The binder, an antibody Fv, covers a largely helical surface of RecX, a regulatory protein from Eubacteriales. The surface is rich in lysine and arginine, with hydrophobic side chains among them. At the start, the heavy chain lies mainly over one helical stretch, while the light chain reaches two others and the loop between them. Every complex described here is a model, and every outcome is a prediction drawn from those models rather than a measurement.

Target sequence: MSRLTGNETTEELEKKAKQQAMVLLQRMDRTEAELRQKLKEKGYPIQAEDCAVNYVKAYHYIDDERYARHYIERNQKKKGRRLIQIELEKKGIDPLIINKCMDITEDTEWNAVVELLEKKTKGRLPQNEKEEQRLYAYCIRRGFPFGVVKSAMQHWNETVEIRQENV

Starting design: VH: EVQLVESGGGLVQPGGSLRLSCAASGFTIRYYDIHWVRQAPGKGLEWVASIWPYFGLSYYADSVKGRFTISADTSKNTAYLQMNSLRAEDTAVYYCARDDDEDLMGMAYWGQGTLVTVSS VL: DIQMTQSPSSLSASVGDRVTITCRASQSFDLDAAWYQQKPGKAPKLLIYSSSTLHSGVPSRFSGSRSGTDFTLTISSLQPEDFATYYCQQEEDIPATFGQGTKVEIK

A model of the two together, with the target as the first chain:
């Protein structure tokens, strides 16, 4: 791929923009907003950018709904819905698309919190209220809803207590 | 380009007030933790306060709780630190900082700081 | 608040020396730490996040590690531009506390 010289015709710019888009997509799946930003950084004018983006959309080389579903699936065991929402919005995906794709169940989030607590504590109970509050804050900042975190922490505490009693 | 620019520092008497601003560009503050970190002359870094506007969460160091208020105006892409009941020990350079895109707590972007001097 | 106890408070070393700085967190749960470099009159610069991940553009002579609640920053071969004060910071909880700092003086 040659760099832009500033002497390109509209047709040459469009062709080069399509080629650049394909190169960028060979490296990873991207959102429309990310691809547009990359083309802008490379110096392509909006007309060439639009042409390239419409081309790769038409052939499903990018698809924000597909991106969002895959992102949610990959991250739902490690992150709560609120954090996943923010991350997809940062990537420039329309909130309506994100809401349509956000199919994480409370059970999935609950189990994710239990797993995070086990990893974070290595099976040890908080020794005081301050440590418990820090675990709460940790889970909230990972994007999990307050009610899910409260329920999961209660269950996890009970599980650890039983485990310690059954040597 | 991510940039943070602090302003509003100056000389103030004990018991006085100041409002610091952190003007952000290159990103939307709604989606990030914004932190205030201060450094007294010849001393180390001290975290002061944080805000994450999306979650509506704000936190304060014990040393400033009840005296300082962190806030954000997302329409102006600016965070603020309202400092009341200032004391000599509040004298410091005040930095604002933003987290890393990949790490919730790593402060990857910093402003140049604004000096607050509290002196009789 | 989680306390980050950093040591030493200062050190002098020659160019080429291996330098090690440590932090200990007061909390018993595992957490991660960040490391910052600050030169006089400048804002801090992020070096290491998530205890061991090198931030973009940071030279490979810097490395970080964690063992439980103990964190280590290592400079494998000290360079003249590494004259600075270094801070650790806990990453996993609010408040976002810093260690007291380590001043590294060259020659």
């Amino acid at each position: 791929m040659s760099r832009l010289t500033g002497n390109e015709t509209t047709e040459e710019l469009e062709k080069k923009a399509k080629q650049q888009a394909m190169v960028l997509l060979q490296r990873m799946d991207r959102t429309e907003a990310e691809l547009r930003q990359k083309l802008k950084e490379k110096g392509y004018p909006i007309q060439a950018e639009d042409c390239a983006v419409n081309y790769v959309k038409a052939y499903h080389y990018i698809d924000d709904e597909r991106y969002a579903r895959h992102y949610i699936e990959r991250n739902q065991k490690k992150k709560g819905r609120r954090l996943i929402q923010i991350e997809l919005e940062k990537k420039g995906i329309d909130p309506l698309i994100i809401n349509k794709c956000m199919d994480i169940t409370e059970d999935t989030e609950w189990n994710a919190v239990v797993e995070l607590l086990e990893k974070k504590t290595k099976g040890r109970l908080p020794q005081n209220e301050k440590e418990e509050q820090r675990l709460y804050a940790y889970c909230i900042r990972r994007g999990f809803p307050f009610g899910v975190v409260k329920s999961a922490m209660q269950h996890w505490n009970e599980t650890v207590e039983i485990r310690q009693e059954n040597v | 380009e991510v940039q943070l620019v602090e302003s509003g520092g100056g000389l103030v008497q004990p018991g006085g007030s100041l409002r610091l601003s952190c003007a952000a560009s290159g990103f939307t503050i709604r989606y990030y933790d914004i932190h205030w970190v201060r450094q007294a002359p010849g001393k180390g870094l001290e975290w002061v306060a944080s805000i994450w506007p999306y979650f509506g969460l704000s936190y304060y160091a014990d040393s400033v709780k009840g005296r300082f208020t962190i806030s954000a105006d997302t329409s102006k892409n600016t965070a603020y630190l309202q400092m009341n009941s200032l004391r000599a020990e509040d004298t410091a350079v005040y930095y604002c900082a933003r987290d890393d895109d990949e790490d919730l707590m790593g402060m990857a972007y910093w402003g140049q700081g604004t000096l607050v001097t509290v002196s009789s | 608040d989680i306390q980050m106890t950093q040591s030493p408070s200062s050190l002098s070393a020659s160019v080429g020396d291996r330098v090690t700085i440590t932090c200990r967190a007061s909390q018993s749960f595992d957490l991660d730490a960040a490391w910052y470099q600050q030169k006089p009159g400048k804002a801090p610069k992020l070096l290491i996040y998530s205890s061991s991940t090198l931030h973009s553009g940071v030279p490979s002579r810097f490395s970080g590690s964690r063992s439980g609640t103990d964190f280590t920053l290592t400079i494998s071969s000290l360079q003249p531009e590494d004259f600075a004060t270094y801070y650790c910071q806990q990453e996993e909880d609010i408040p976002a506390t810093f260690g007291q700092g380590t001043k590294v003086e060259i020659k």

Residues are numbered sequentially along each chain, not by an antibody scheme. Binder residues are marked heavy or light, and the rest belong to RecX. Each trial is compared with the reference, the best design so far, which is initially the starting design.

## Trial 1: heavy position 57

Heavy Leu57Thr leaves predicted affinity about the same. The leucine, in CDR-H2, only grazes Ile140 of the target, and the smaller, more polar threonine finds no lasting partner. Elsewhere, the backbone of light Glu92 gains a hydrogen bond to Arg141, while heavy Asp33 loses its salt bridge to that arginine. So faint a contact with Ile140 probably leaves little to lose. The swap is not kept.

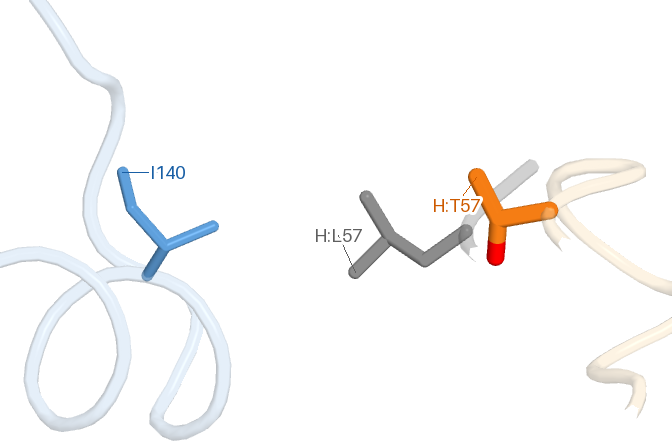
Heavy Leu57Thr beside target Ile140, with the old side chain in gray, the new one in orange and the target in blue. Here and below, any dashes link polar atoms that lie close in one sampled model; a bond that most other predictions lack is treated as absent in the text.

## Trial 2: light position 94

With light Ile94Val, predicted affinity holds steady. Isoleucine in CDR-L3 rests against Arg141, whereas valine, one carbon shorter, leaves it and just brushes Arg134. Neighboring light Asp93 forms a salt bridge with Arg141, which may offset the lost packing. The reference keeps its isoleucine.

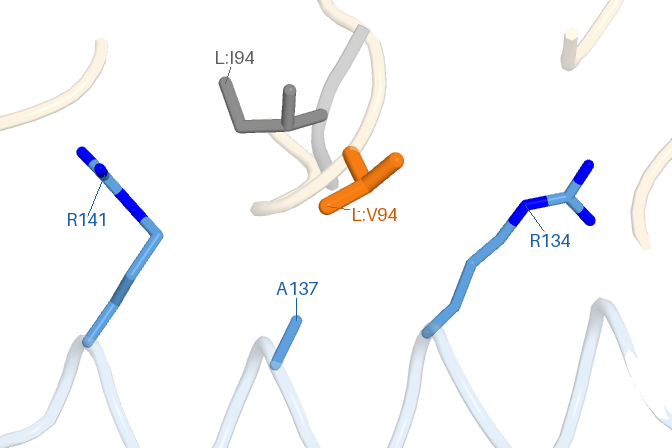
Light Ile94Val with target Arg134, Ala137 and Arg141.

## Trial 3: heavy position 31

The design carrying heavy Tyr31Leu is predicted to bind better. In CDR-H1, the tyrosine lies against Ile86, Glu89 and Lys90 and hydrogen bonds to Glu89. Leucine touches the same residues without that bond. Adjacent heavy Arg30 now forms a salt bridge with Glu89, and light Gln27 gains a hydrogen bond to Arg134.

A plausible reading is that leucine supplies enough nonpolar surface while leaving the glutamate free for a charged partner. Giving up a hydrogen bond need not be costly when a neighbor can take over. This design becomes the reference.

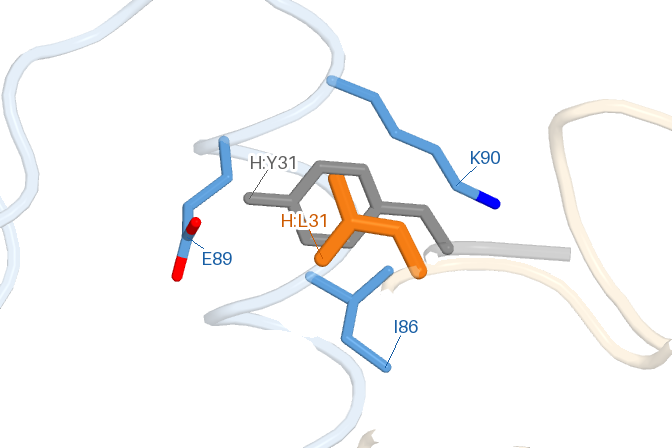
Heavy Tyr31Leu with target Ile86, Glu89 and Lys90.

## Trial 4: light position 92

Light Glu92Asp makes no clear difference to predicted affinity. Both acids, in CDR-L3, form a salt bridge with Lys120 and sit against Tyr138. Only the glutamate version also has a backbone hydrogen bond to Arg141. The charge pairing survives the shorter side chain, which may explain the tolerance. Glutamate stays.

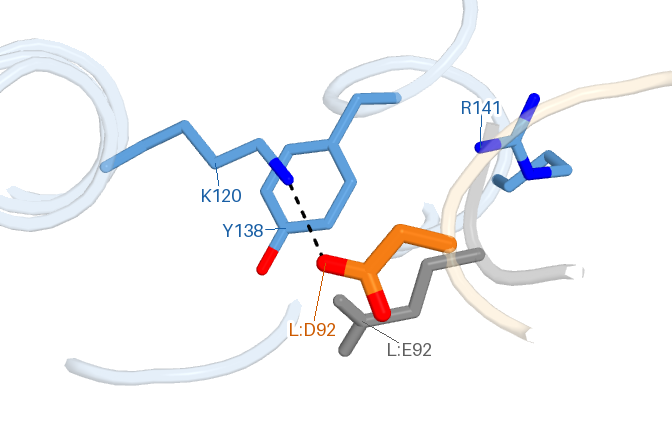
Light Glu92Asp with target Lys120, Tyr138 and Arg141.

## Trial 5: light position 27

Predicted affinity is essentially unchanged by light Gln27Tyr. Glutamine in CDR-L1 hydrogen bonds to Arg134, and tyrosine leans against that residue instead, as aromatic rings often do with arginine. Nearby, light Ser28 gains hydrogen bonds to Arg124, Gln127 and Glu131, but light Phe29 loses touch with Glu131 and light Asp30 loses a backbone bond to Lys120. The loop seems to trade one set of contacts for a comparable one, and the swap is set aside.

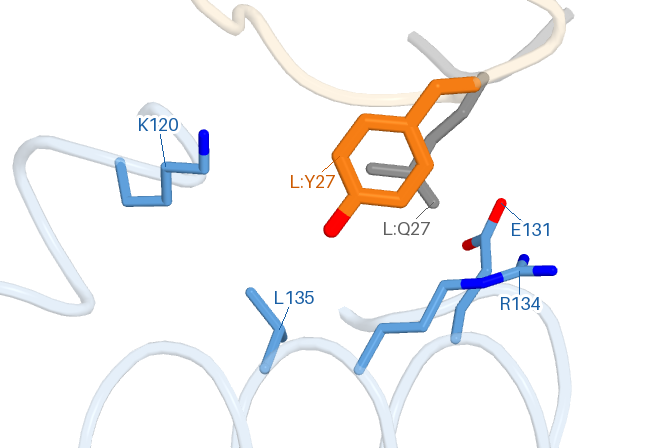
Light Gln27Tyr with target Lys120, Glu131, Arg134 and Leu135.

## Trial 6: light position 30

Light Asp30Arg reverses a charge, yet the design is predicted to bind about as well as the reference. Either residue at this CDR-L1 position lies against Lys120 and holds it through backbone hydrogen bonds. Because the main chain survives the swap, side-chain identity may matter little here. It pays to check which atoms make a contact before reasoning from charge. Aspartate is retained.

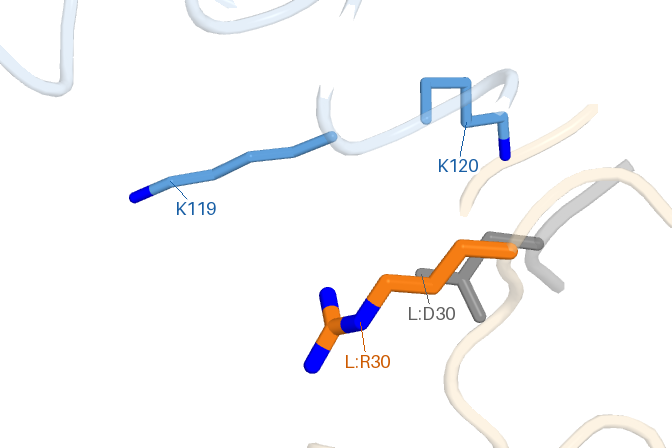
Light Asp30Arg with target Lys119 and Lys120.

## Trial 7: light position 91

Predicted affinity rises with light Glu91Asp. The glutamate in CDR-L3 has no persistent contact with RecX, and the aspartate comes only marginally within reach of Arg141. Further off, heavy Asp62 in the framework gains a salt bridge with Lys130, and light Phe29 settles against Lys120. The contacts at the swapped position do not explain the gain, though the shorter side chain may subtly alter how the Fv sits. The swap joins heavy Leu31 in the reference.

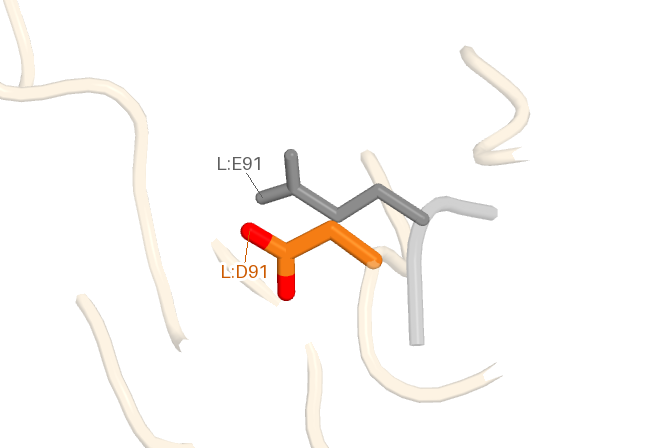
Light Glu91Asp, with no target residue near enough to be drawn.

## Trial 8: heavy position 55

After heavy Phe55Leu, the design is predicted to bind better. The phenylalanine in CDR-H2 contacts Arg82, Leu83 and Gly143. Leucine keeps Arg82, exchanges the others for Ile86, and adds a backbone hydrogen bond to Arg82. The smaller, flexible side chain may let the loop nestle against this helix while still offering a nonpolar partner to Ile86. The swap is carried forward.

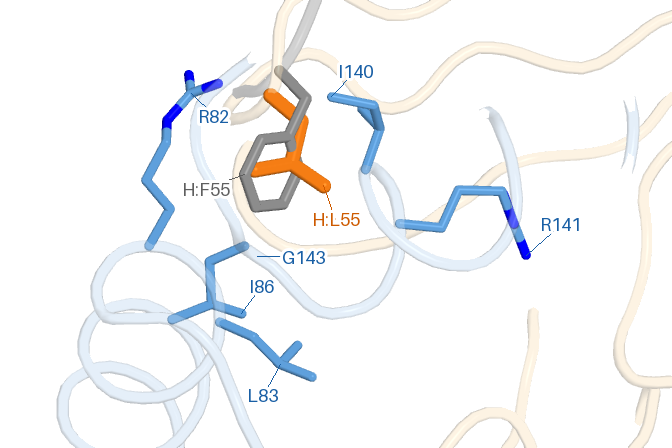
Heavy Phe55Leu with target Arg82, Leu83, Ile86 and Gly143 among the residues drawn.

## Trial 9: heavy position 104

Heavy Leu104Val makes predicted affinity fall. The leucine in CDR-H3 only skims Arg141, and valine has no stable contact with the target. The larger changes are in CDR-H2, where heavy Trp52 leaves Leu83, heavy Tyr54 leaves Gln85, and heavy Leu55 loses its backbone bond to Arg82. New polar contacts from light Glu92 to Tyr138 and light Asp93 to Arg141 apparently do not compensate. Leucine may help seat the surrounding loops despite its slight direct contact, and it remains in the reference.

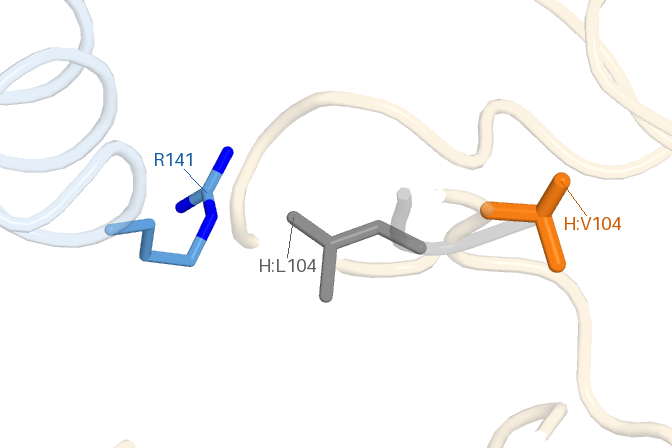
Heavy Leu104Val beside target Arg141.

## Trial 10: heavy position 101

With heavy Asp101Pro, the design is predicted to bind far worse. The aspartate in CDR-H3 makes a backbone hydrogen bond to Lys90, whereas proline has only glancing contact with Leu83, Lys90 and Arg142. Heavy Asp100 and heavy Glu102 pick up salt bridges to Lys90, but heavy Tyr54 and heavy Leu55 lose their backbone bonds to Arg82, and the leucine also leaves Ile86.

Proline restricts the backbone and lacks an amide hydrogen, so it may reshape CDR-H3 and unseat CDR-H2 with it. The swap is dropped.

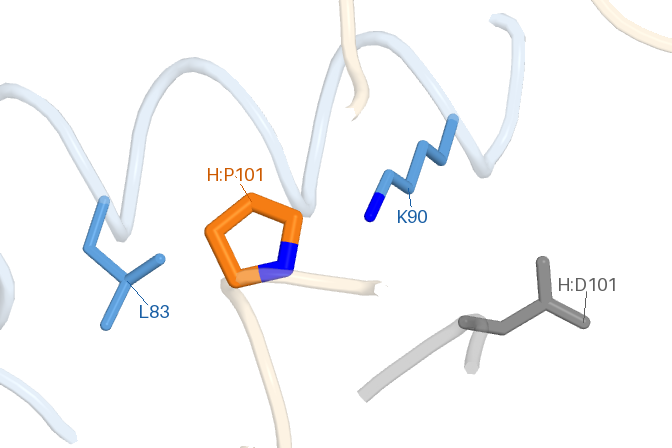
Heavy Asp101Pro with target Leu83 and Lys90, the old binder superimposed on the new pose.

## Trial 11: light position 27

Light Gln27Glu has no appreciable effect on predicted affinity. The hydrogen bond to Arg134 becomes a salt bridge, but the new negative charge also lies near the target's Glu131, so attraction and repulsion may cancel. Heavy Asp101 loses its backbone bond to Lys90 here too, which suggests that this loss alone does not account for the proline result. Glutamine stays.

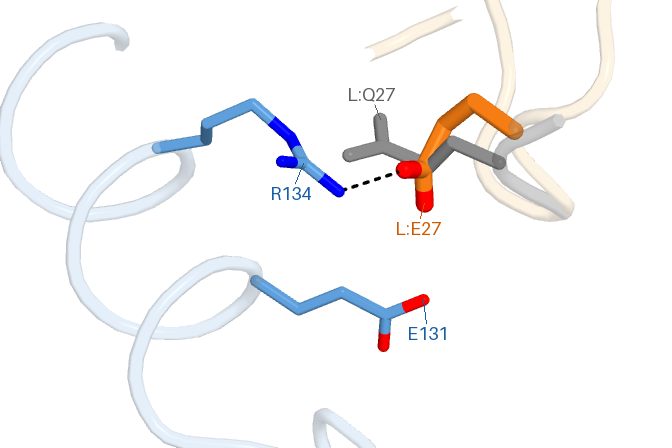
Light Gln27Glu with target Glu131 and Arg134.

## Trial 12: light position 93

Predicted affinity falls with light Asp93Arg. In the current reference, this CDR-L3 aspartate forms a salt bridge with Lys120, while arginine finds no settled partner. Light Ser28 gains hydrogen bonds to Glu131, but heavy Trp52 loses Leu83, and the CDR-H2 backbone bonds to Arg82 disappear. A positive side chain is probably unwelcome near Lys120, Arg134 and Arg141, and may shift the whole Fv. The reference is unchanged.

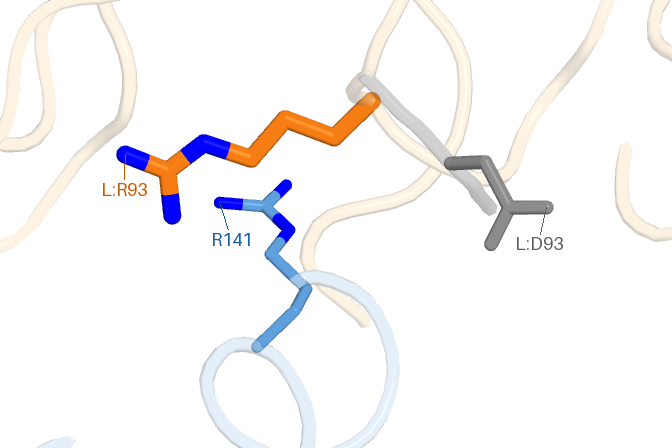
Light Asp93Arg with target Arg141, the old binder superimposed on the new pose.

## Trial 13: heavy positions 29 and 105, light position 93

The combination heavy Ile29Leu + heavy Met105Ser + light Asp93Phe is predicted to bind better. Neither heavy position, in CDR-H1 and CDR-H3 respectively, holds a contact with RecX before or after. Light Phe93 gives up the salt bridge and instead lies against Lys120, Arg134 and Tyr138. Heavy Tyr59 gains contact with Arg141, as does the backbone of light Glu92, while heavy Leu31 leaves Ile86 and the hydrogen bonds from heavy Asp101 and light Gln27 lapse.

An uncharged ring can suit long basic side chains and a tyrosine without the repulsion that arginine would bring. The swaps arrive together, however, so none can be credited alone. All three enter the reference.

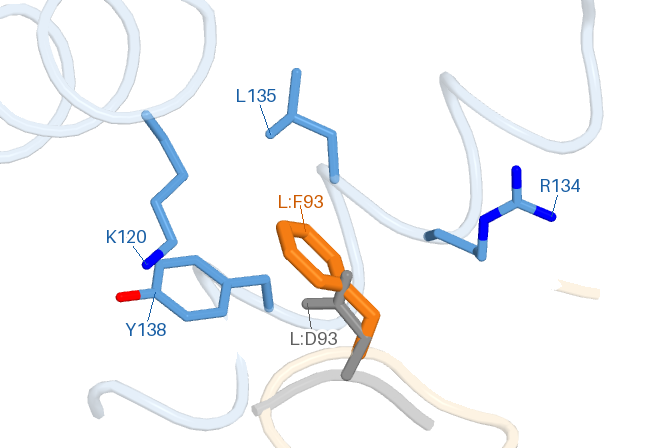
Light Asp93Phe with target Lys120, Arg134, Leu135 and Tyr138.

## Trial 14: light position 29

Light Phe29Tyr keeps predicted affinity level. The phenylalanine in CDR-L1 sits among Thr121, Arg124, Pro126 and Leu135. Tyrosine retains Thr121 and Leu135, trades the loop residues for Lys120 and Glu131, and hydrogen bonds to Glu131. The hydroxyl is accommodated, but the exchange appears to be an even one. Phenylalanine is kept.

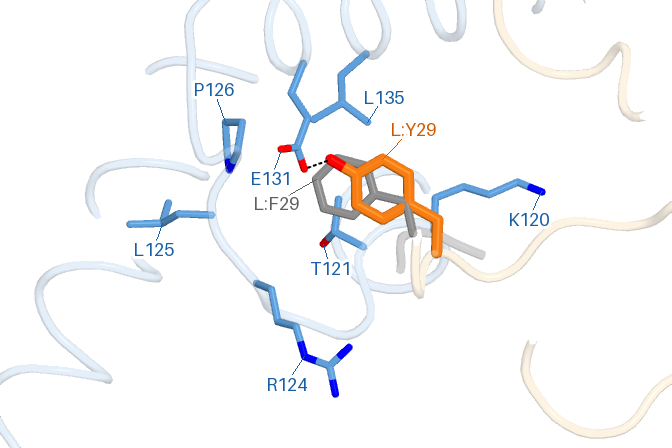
Light Phe29Tyr with target Lys120, Thr121, Arg124, Pro126, Glu131 and Leu135 among the residues drawn.

## Trial 15: light position 29

The design with light Phe29Trp is predicted to bind much like the reference. Tryptophan also leaves Arg124 and Pro126 and contacts Lys120, Thr121, Glu131 and Leu135. Elsewhere, light Gln27 gains a hydrogen bond to Glu131, and heavy Leu55 loses its backbone bond to Arg82. The site seems to accept any large aromatic that reaches Thr121 and Leu135, with no reward for extra bulk. The swap is not adopted.

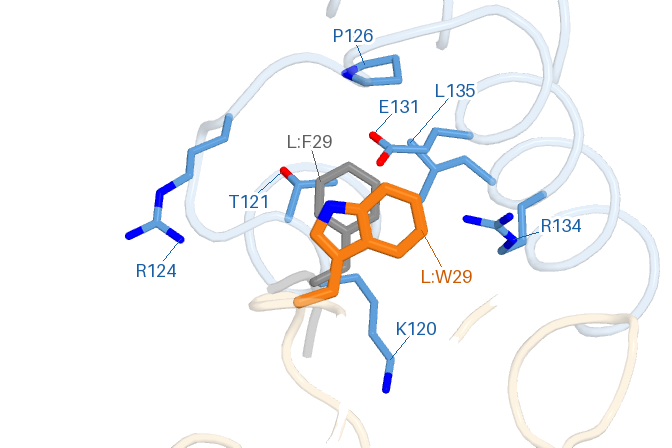
Light Phe29Trp with target Lys120, Thr121, Glu131 and Leu135 among the residues drawn.

## Trial 16: heavy positions 31 and 59, light position 29

Predicted affinity falls sharply with heavy Leu31Ile + heavy Tyr59Gln + light Phe29His. Heavy Ile31 keeps Lys90 but loses Glu89. In CDR-H2, heavy Tyr59 rests against Ala137 and Arg141, whereas glutamine scarcely reaches Ala137. Light His29, smaller and more polar than the other rings tried, retains only Thr121.

Contacts that appear elsewhere, including a salt bridge from light Asp1 to Lys130, do not rescue the design. Packing thins at all three sites, a likely cause of the decline, but their shares cannot be separated. None of the swaps is kept.

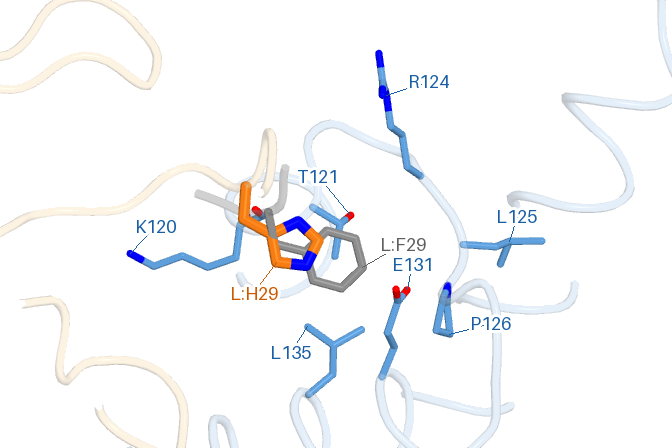
Light Phe29His with target Thr121, Arg124, Pro126 and Leu135 among the residues drawn.

## The final design

The best design is the reference from trial 13. It carries heavy Ile29Leu + Tyr31Leu + Phe55Leu + Met105Ser and light Glu91Asp + Asp93Phe. It is predicted to bind far better than the starting design, and its interface is modeled with confidence.

Final design: VH: EVQLVESGGGLVQPGGSLRLSCAASGFTLRLYDIHWVRQAPGKGLEWVASIWPYLGLSYYADSVKGRFTISADTSKNTAYLQMNSLRAEDTAVYYCARDDDEDLSGMAYWGQGTLVTVSS VL: DIQMTQSPSSLSASVGDRVTITCRASQSFDLDAAWYQQKPGKAPKLLIYSSSTLHSGVPSRFSGSRSGTDFTLTISSLQPEDFATYYCQQDEFIPATFGQGTKVEIK

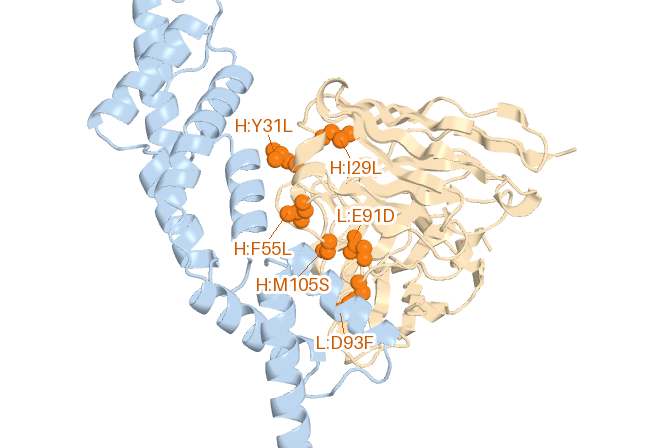
The whole final complex, with RecX in pale blue, the binder in pale orange and the side chains that differ from the start as orange spheres.

## What RecX wants from a binder

Along the target helix from Arg82 to Lys90, the predictions favor leucine over the original aromatics at heavy 31 and 55. Heavy Trp52 and Tyr54 cover Leu83, Gln85 and Ile86, and the CDR-H2 backbone bonds to Arg82. Heavy Leu104, which touches Leu83 in the final model, is preferred to valine.

Across the rest of the surface, the favored design sets aromatic rings against nonpolar and long basic side chains: light Phe29 by Thr121 and Leu135, light Phe93 by Lys120, Arg134 and Tyr138, and heavy Tyr59 by Ala137 and Arg141. Tyrosine or tryptophan serves about equally at light 29, while the evidence for light Phe93 and heavy Tyr59 comes from combined swaps.

Salt bridges complete the modeled interface, joining heavy Arg30 to Glu89, heavy Asp33 to Arg141, heavy Asp62 to Lys130 and light Glu92 to Lys120. Either acid works at light 92, whereas aspartate is favored at light 91. Heavy 57 and light 27, 30 and 94 tolerate the swaps tried without gain.

The predictions argue against proline at heavy 101, arginine at light 93, and thinning the packing at heavy 31, heavy 59 and light 29 together. They repeatedly disfavor changes that loosen the hold of CDR-H2 on its helix, even when new polar contacts form elsewhere.